# Minibinder variants against a Hymenobacter DUF4259 domain-containing protein

The site on this target, a DUF4259 domain-containing protein from Hymenobacter, poses a problem of mixed chemistry. Leucines, isoleucines and prolines lie among loops and charged side chains, so a binder has to cover nonpolar surface without stranding polar groups away from water. The starting design, a 73-residue minibinder, meets it with two helices.

Target sequence: MGAWGYYNFDNDTAADFAGNFKDEPGAEVLREALAAVTEEDYLDSDEACEALAAAEIVAAVLGKPGPDFPADLLLVIPRLTIDHIEPLRTPARHAVLAVLRENSELRELWAESDDYNNWQELQHTLLQRLEPHA

Starting binder sequence: SPMLERMLAEAVQAWLRTNAAMQRDEELLAANPGDGELVRDNQEEYASLSGRAEALQKLIATLIDLIEEEKNQ

Modelled complex:
Amino acid sequence: MGAWGYYNFDNDTAADFAGNFKDEPGAEVLREALAAVTEEDYLDSDEACEALAAAEIVAAVLGKPGPDFPADLLLVIPRLTIDHIEPLRTPARHAVLAVLRENSELRELWAESDDYNNWQELQHTLLQRLEPHA
Amino acid sequence: SPMLERMLAEAVQAWLRTNAAMQRDEELLAANPGDGELVRDNQEEYASLSGRAEALQKLIATLIDLIEEEKNQ
Repeated sequence: MGAWGYYNFDNDTAADFAGNFKDEPGAEVLREALAAVTEEDYLDSDEACEALAAAEIVAAVLGKPGPDFPADLLLVIPRLTIDHIEPLRTPARHAVLAVLRENSELRELWAESDDYNNWQELQHTLLQRLEPHA
Repeated sequence: SPMLERMLAEAVQAWLRTNAAMQRDEELLAANPGDGELVRDNQEEYASLSGRAEALQKLIATLIDLIEEEKNQ
């Protein structure tokens, strides 16, 4: 995984996902990325990175973008209908939790880094931005 | 145009704030389903916010088109 920081868009996989999303924005591509991480016994890091990028987009459409949310994505997400994105809030939370579990390659990779605590806290903050109760 | 770019950025921020307010209204309704006066007041506010979000989406699309038109000159 090519990464230059611990924010959810600071890696090649998330950047590629964001590029594809900008070309064809929609709720279905987000739903597919979120669902992929809950269907496997061992979660590979590329699927985890895509799911975290999708969860960040869901949070942003719901009005709570992260501090590093890409500026060019901010121009695209107003093309989405919030009624189609709101149902993805719970799948997005489930996906973030799946990334944080023990059989997650991405978590295992970050656990070897001095940035592990920062990365974990970022994901917990993302979960809070996706909570149904402020 | 620096002015058009600023207007676009502000419209996006207003759209995001509107969406956050709509989510807070849904959360309040979910927490208090039996309070009829609160339900009615929040439904009216939600409808107003929804209309605002739609108007902002149209404004954003228009501003993007105008900026793209400038780039083609």

All structures and binding outcomes described here are computed, and none has been measured. Each candidate is made from the running best, initially the starting design, and compared with it.

1. Q13->N shortens a glutamine on binder helix 1 that only grazes target L74. According to the prediction, this variant binds far worse than the running best. It has no reliable placement on the target. Asparagine suits a helix less well than glutamine, which may matter, but so marginal a contact does not explain the loss.

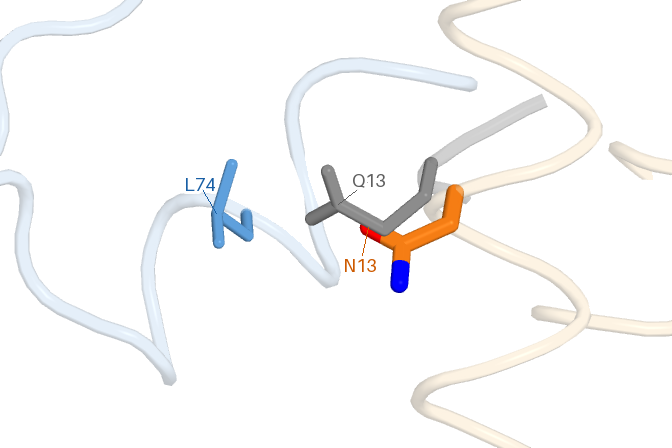
Q13->N beside target L74, with the old side chain in gray, the new one in orange and target residues in blue. Only one of the repeated predictions is pictured each time, with dashes for its possible hydrogen bonds; the description keeps to bonds found in a majority of the models.

2. V12->N + E27->I changes two helix 1 residues: the valine rests on target L74 and the glutamate on target H133. With both present, the binder's hold is predicted to loosen sharply. The model finds no convincing bound arrangement. A polar amide facing a leucine is a plausible cause, although the two mutations are not separated here.

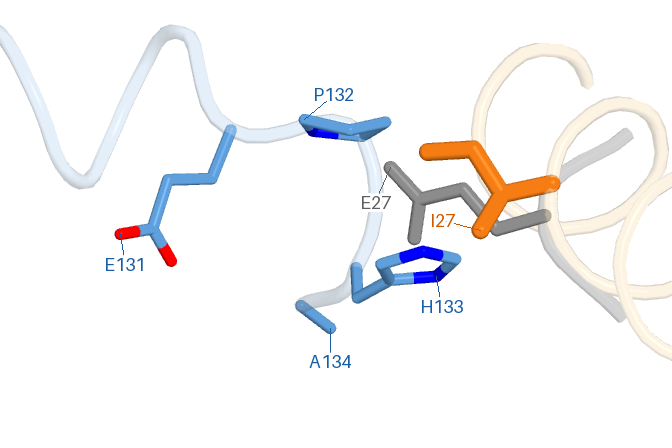
E27->I, overlaid on the earlier design's pose, with target E131, P132, H133 and A134.

3. L16->F + Q23->V alters the middle of helix 1, where the leucine lies against target P65 and the glutamine against target L62. The binder bearing this pair underperforms the running best in the model. F16 spreads over target A60, G63, P65, L74 and I77, while V23 meets target L62 and I82. Binder M22 reaches target I82 and binder E27 pairs with target R89, but binder L8 leaves target L75, W15 leaves target V61, and Q57 loses its hydrogen bond to the target L80 backbone. The bulky ring may win its contacts by displacing others.

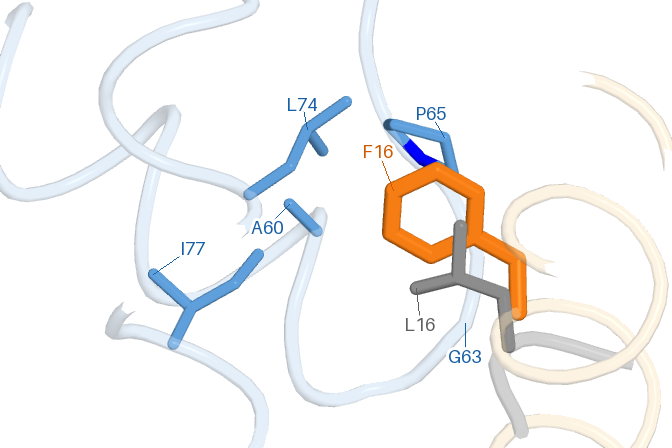
L16->F among target A60, G63, P65, L74 and I77.

4. Q23->Y puts an aromatic ring in place of the glutamine touching target L62. Against the running best, it likely ties on predicted binding. Y23 keeps that contact and adds target R89. Binder M22 meets target I82 and binder Y46 hydrogen-bonds to target D83, but binder V12 leaves target L74 and binder E26 approaches the like charge of target D83. The gains and costs may cancel.

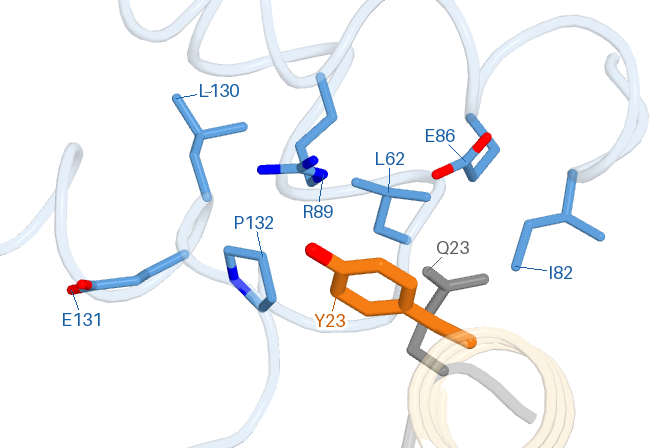
Q23->Y with target L62, I82, E86, R89 and L130 to P132.

5. E26->Y + E27->N removes two acids late in helix 1, the first close to negatively charged target E86 and the second against target H133. According to the prediction, this variant binds about as well as the running best. Y26 lies on target E86, and N27 hydrogen-bonds to target R89 while touching target P132 and H133. Among other shifts, binder Y46 bonds to target D83 and binder V12 loses target L74. Any relief of repulsion apparently brings no net benefit in this pairing.

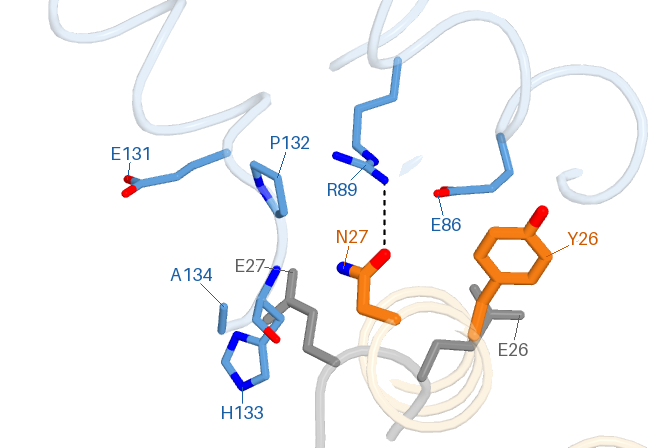
E26->Y + E27->N with target E86, R89 and E131 to A134.

6. L16->E + E27->Q places an acid where leucine meets target P65 and neutralizes the glutamate beside target H133. With these mutations, the binder's hold is expected to weaken greatly. No dependable complex emerges. The likelier cause is E16, whose charge would have to shed water to sit on a largely nonpolar patch, though it is not tested alone.

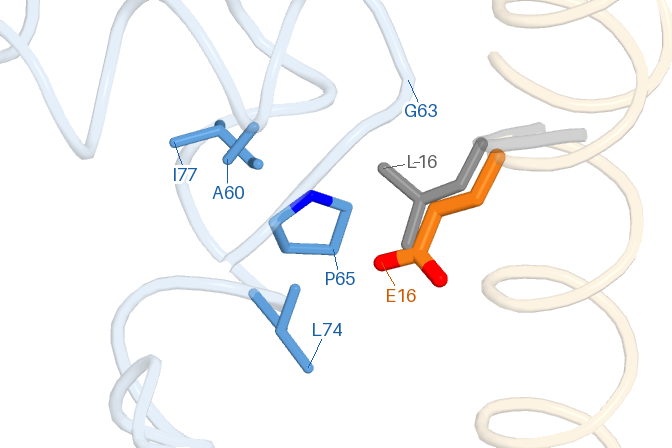
L16->E, overlaid on the earlier design's pose, with target A60, G63, P65, L74 and I77.

7. N19->M replaces a helix 1 asparagine that hydrogen-bonds to the backbone of target V61 and touches target I82. The binder bearing it falls far below the running best in predicted binding. Its position on the target is unresolved. Methionine is longer and lacks the amide, so it probably leaves a target backbone group covered but without a partner.

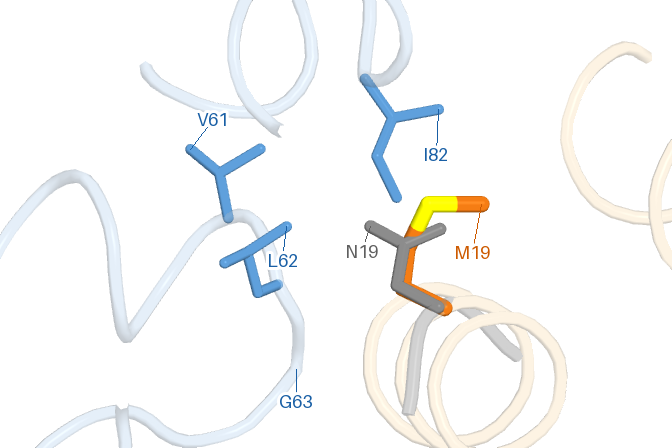
N19->M, overlaid on the earlier design's pose, with target V61, L62, G63 and I82.

8. Q23->V, now alone, puts a compact nonpolar residue in place of the glutamine on target L62. Against the running best, it likely wins on predicted binding, and it is carried forward. V23 still touches target L62, while binder M22 gains target I82 and binder E27 forms a salt bridge with target R89. A shorter side chain may let this stretch of helix settle more closely. The result also points to L16->F as the liability in candidate 3.

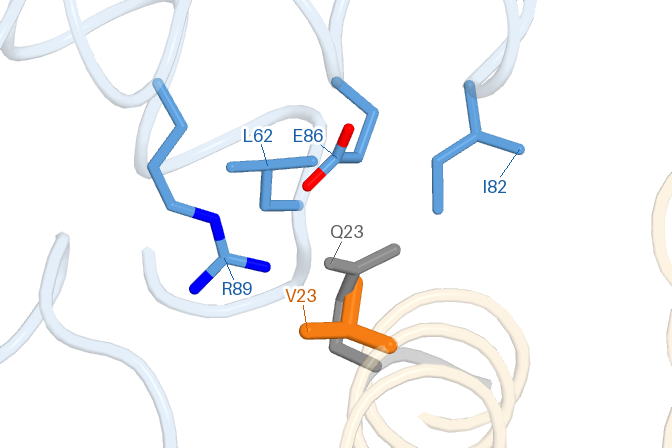
Q23->V with target L62, I82, E86 and R89.

9. W15->L shrinks the helix 1 tryptophan that spans target V61, I77 and P78. According to the prediction, this variant binds worse than the running best, which now carries V23. L15 retains only target P78. Binder M22 loses target I82, and binder Q57 leans on target P78 but gives up its bond to the target L80 backbone. Leucine seems too small to cover this patch and keep the neighbouring contacts seated.

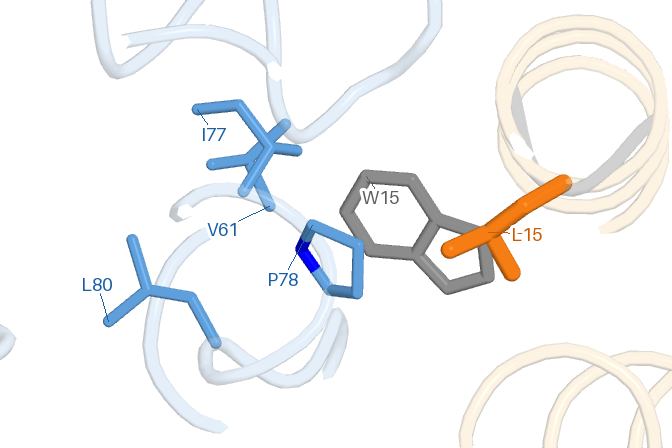
W15->L with target V61, I77, P78 and L80.

10. N19->L + Q57->F exchanges two amides for hydrophobic groups. N19 bonds to the backbone of target V61, and Q57, on helix 2, to that of target P78 and L80. With both replaced, the binder's hold is predicted to loosen drastically. The model cannot place this candidate with confidence. Neither new side chain can make those hydrogen bonds, which is the probable cause, but the share of each is unknown.

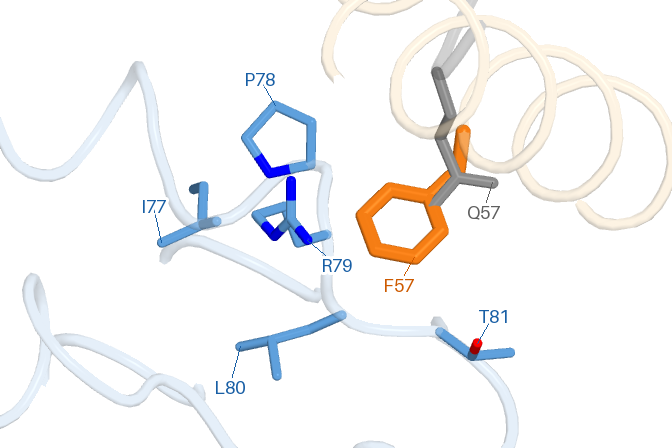
Q57->F with target I77, P78, R79, L80 and T81.

11. I64->L changes the branching of a helix 2 residue that just brushes target L75. The binder bearing it performs like the running best in the model, so I64 stays. L64 sits more fully against target L75, but this extra contact appears to be worth little.

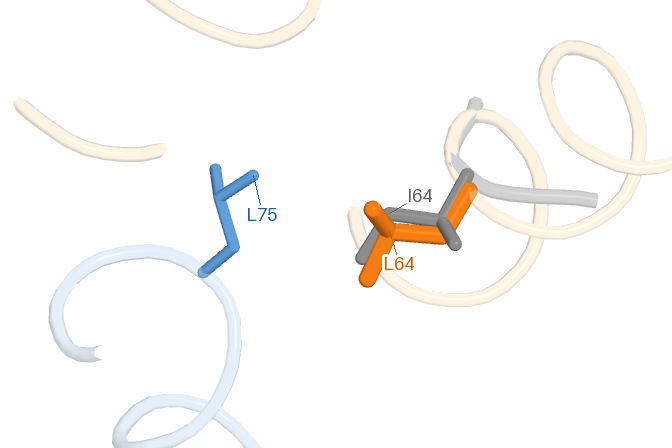
I64->L beside target L75.

12. E27->V removes a glutamate that now forms a salt bridge with target R89, touches target P132 and bonds to the backbone of target H133. Against the running best, it likely ties on computed binding. V27 loses both polar interactions and rests on target P132 and H133. Exposed salt bridges often contribute little because water competes for them, and nonpolar contact may make up the difference. This tolerance casts more suspicion on V12->N in candidate 2.

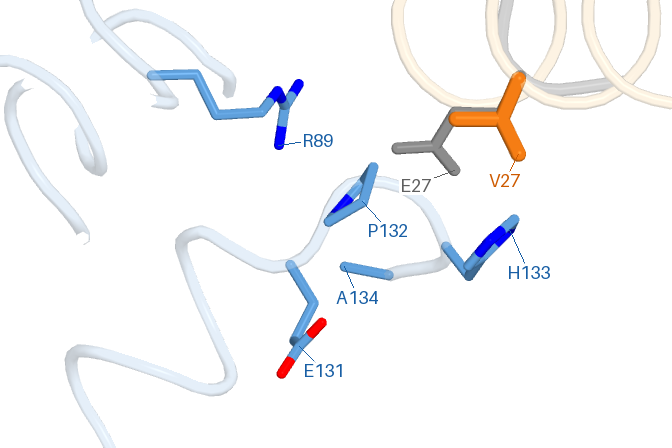
E27->V with target R89 and E131 to A134.

13. Q57->D puts a shorter, acidic residue in place of the glutamine bonded to the backbone of target P78 and L80. According to the prediction, this variant binds far worse than the running best. D57 touches target P78 and R79 and forms a salt bridge with the latter, but both backbone bonds are gone. A carboxylate cannot donate hydrogen bonds to backbone carbonyls, and the new charge pair seems a poor substitute.

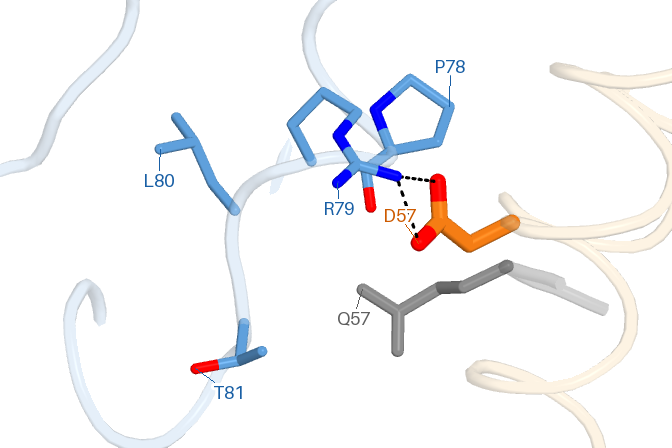
Q57->D with target P78, R79, L80 and T81.

14. L16->H + Q57->A changes the leucine lying on target G63 and P65 and truncates the glutamine bonded to target P78 and L80. With this pair present, the binder's hold is expected to slacken severely. No trustworthy binding geometry results. Either mutation could be responsible, since histidine brings a polar ring to a nonpolar patch and alanine's side chain cannot hydrogen-bond.

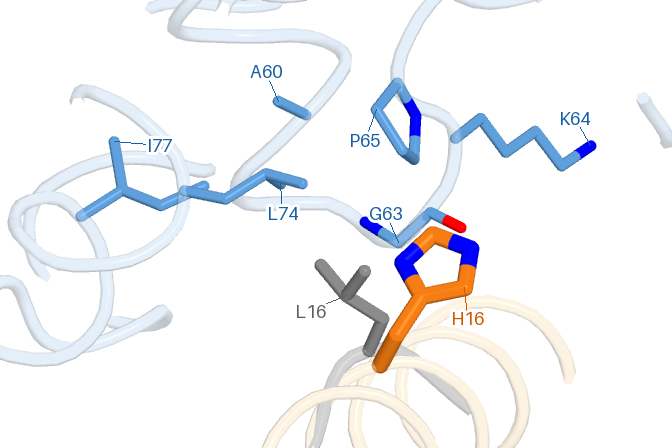
L16->H, overlaid on the earlier design's pose, with target A60, G63, K64, P65, L74 and I77.

15. W15->Y + M22->E alters the tryptophan covering target V61, I77 and P78 and the helix 1 methionine on target I82. The binder bearing both underperforms the running best by a wide margin in the model. Its docking is too uncertain to yield contacts. A smaller, more polar ring and a charge beside an isoleucine could each erode the hydrophobic interface, and their effects cannot be separated.

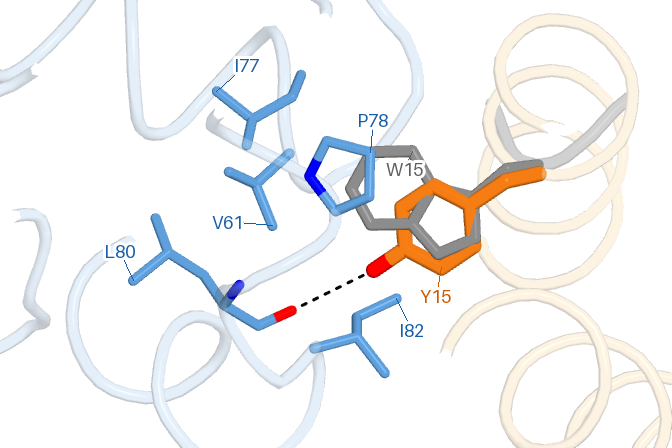
W15->Y with target V61, I77, P78, L80 and I82.

16. E26->L + E27->D removes the acid near target D83 and E86 and shortens the one engaging target R89, P132 and H133. Against the running best, the pair likely wins on predicted binding, and both mutations are carried forward. L26 rests against target E86. D27 keeps the salt bridge to target R89 and the backbone bond to target H133, and lies on both P132 and H133, though it sits near the like charge of target E86. Easing repulsion at position 26 while keeping the salt bridge may explain the contrast with candidate 5, but neither mutation is isolated.

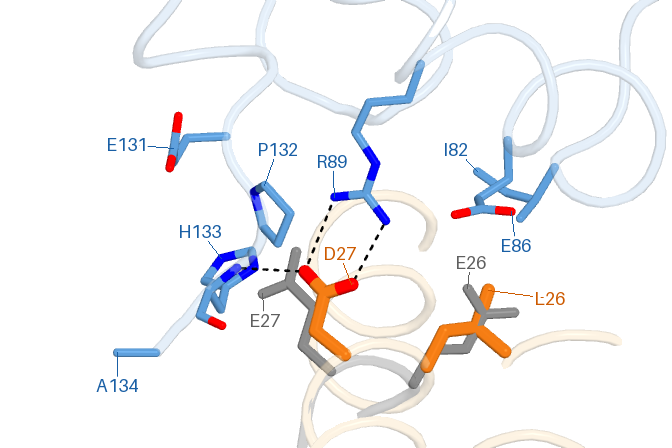
E26->L + E27->D with target I82, E86, R89 and E131 to A134.

17. R24->E reverses the charge of a helix 1 residue with no persistent target contact. According to the prediction, this variant binds much like the running best, which now includes L26 and D27. E24 only skims target H133, so its charge probably has little to act on.

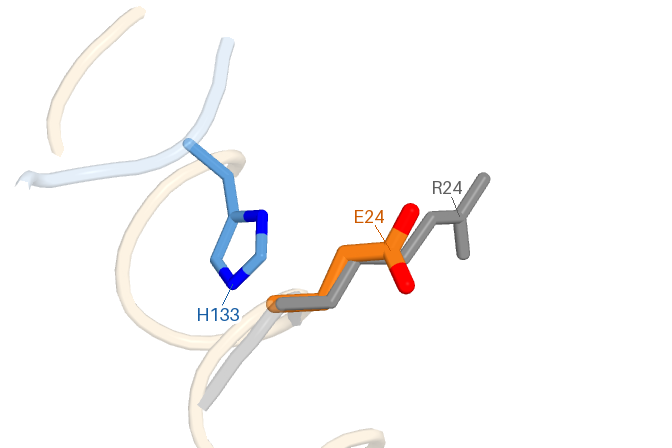
R24->E beside target H133.

18. R24->V makes the same unengaged arginine small and nonpolar. With valine present, the binder's hold is predicted to stay about the same, and R24 is retained. V24 does contact target H133, but touching this residue near the end of the target chain appears to add little.

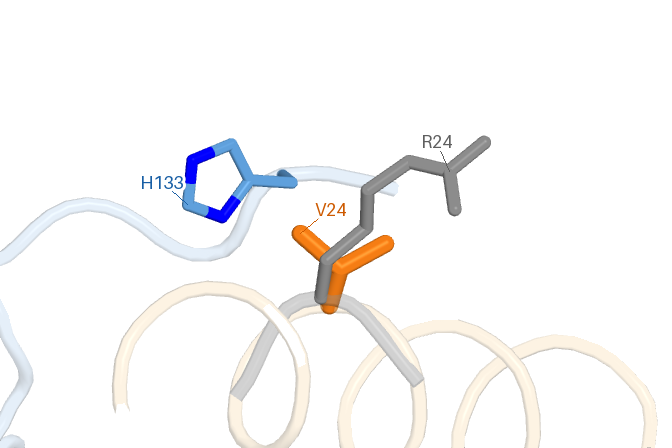
R24->V beside target H133.

19. V23->A trims the valine on target L62 to a methyl side chain. The binder bearing it performs like the running best in the model, and V23 stays. A23 makes only glancing contact with target L62, I82, R89 and H133, while binder R24 gains target H133 and binder Q57 settles against target P78. Since tyrosine only matches glutamine here, small size seems to matter more than extensive packing.

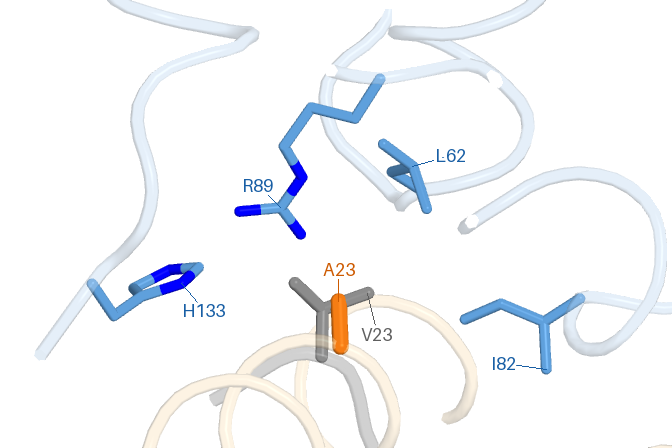
V23->A with target L62, I82, R89 and H133.

The best design overall is candidate 16, which differs from the start by Q23->V + E26->L + E27->D. It is predicted to bind far better than the starting design, and its interface is modelled with confidence.

Final binder sequence: SPMLERMLAEAVQAWLRTNAAMVRDLDLLAANPGDGELVRDNQEEYASLSGRAEALQKLIATLIDLIEEEKNQ

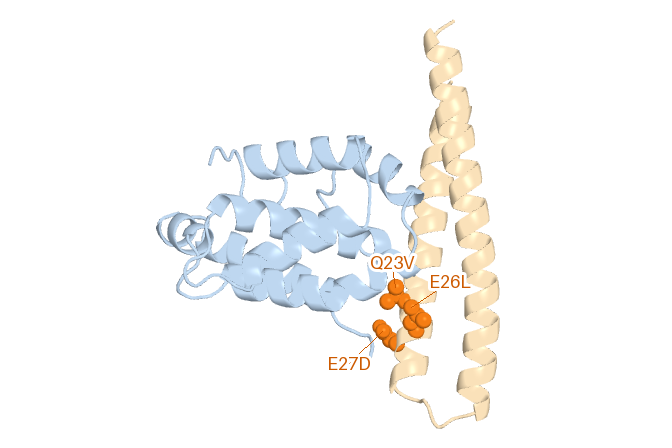
The final complex, with the target in pale blue, the binder in pale orange and the side chains that differ from the start as orange spheres.

The predictions favor a nonpolar face on binder helix 1, with a large tryptophan at 15 over target V61, I77 and P78, and a leucine at 16 over target G63 and P65. Binder L8, V12, A20 and M22 extend this face, joined by I60 from helix 2, although none of these is tested alone. The predictions also favor amides that bond to the target backbone: N19 to target V61, and Q57 to target P78 and L80. Every candidate that replaces either amide is computed to bind far worse.

Further along helix 1, the model prefers a small residue, valine or alanine, at 23, and leucine at 26 paired with aspartate at 27 beside target E86 and R89. Binder positions 24, 27 and 64 tolerate the single mutations tried. The predictions argue against polar or charged residues on the nonpolar face, a smaller residue at 15, extra bulk at 16, asparagine at 13, and trading backbone hydrogen bonds for hydrophobic bulk or a salt bridge.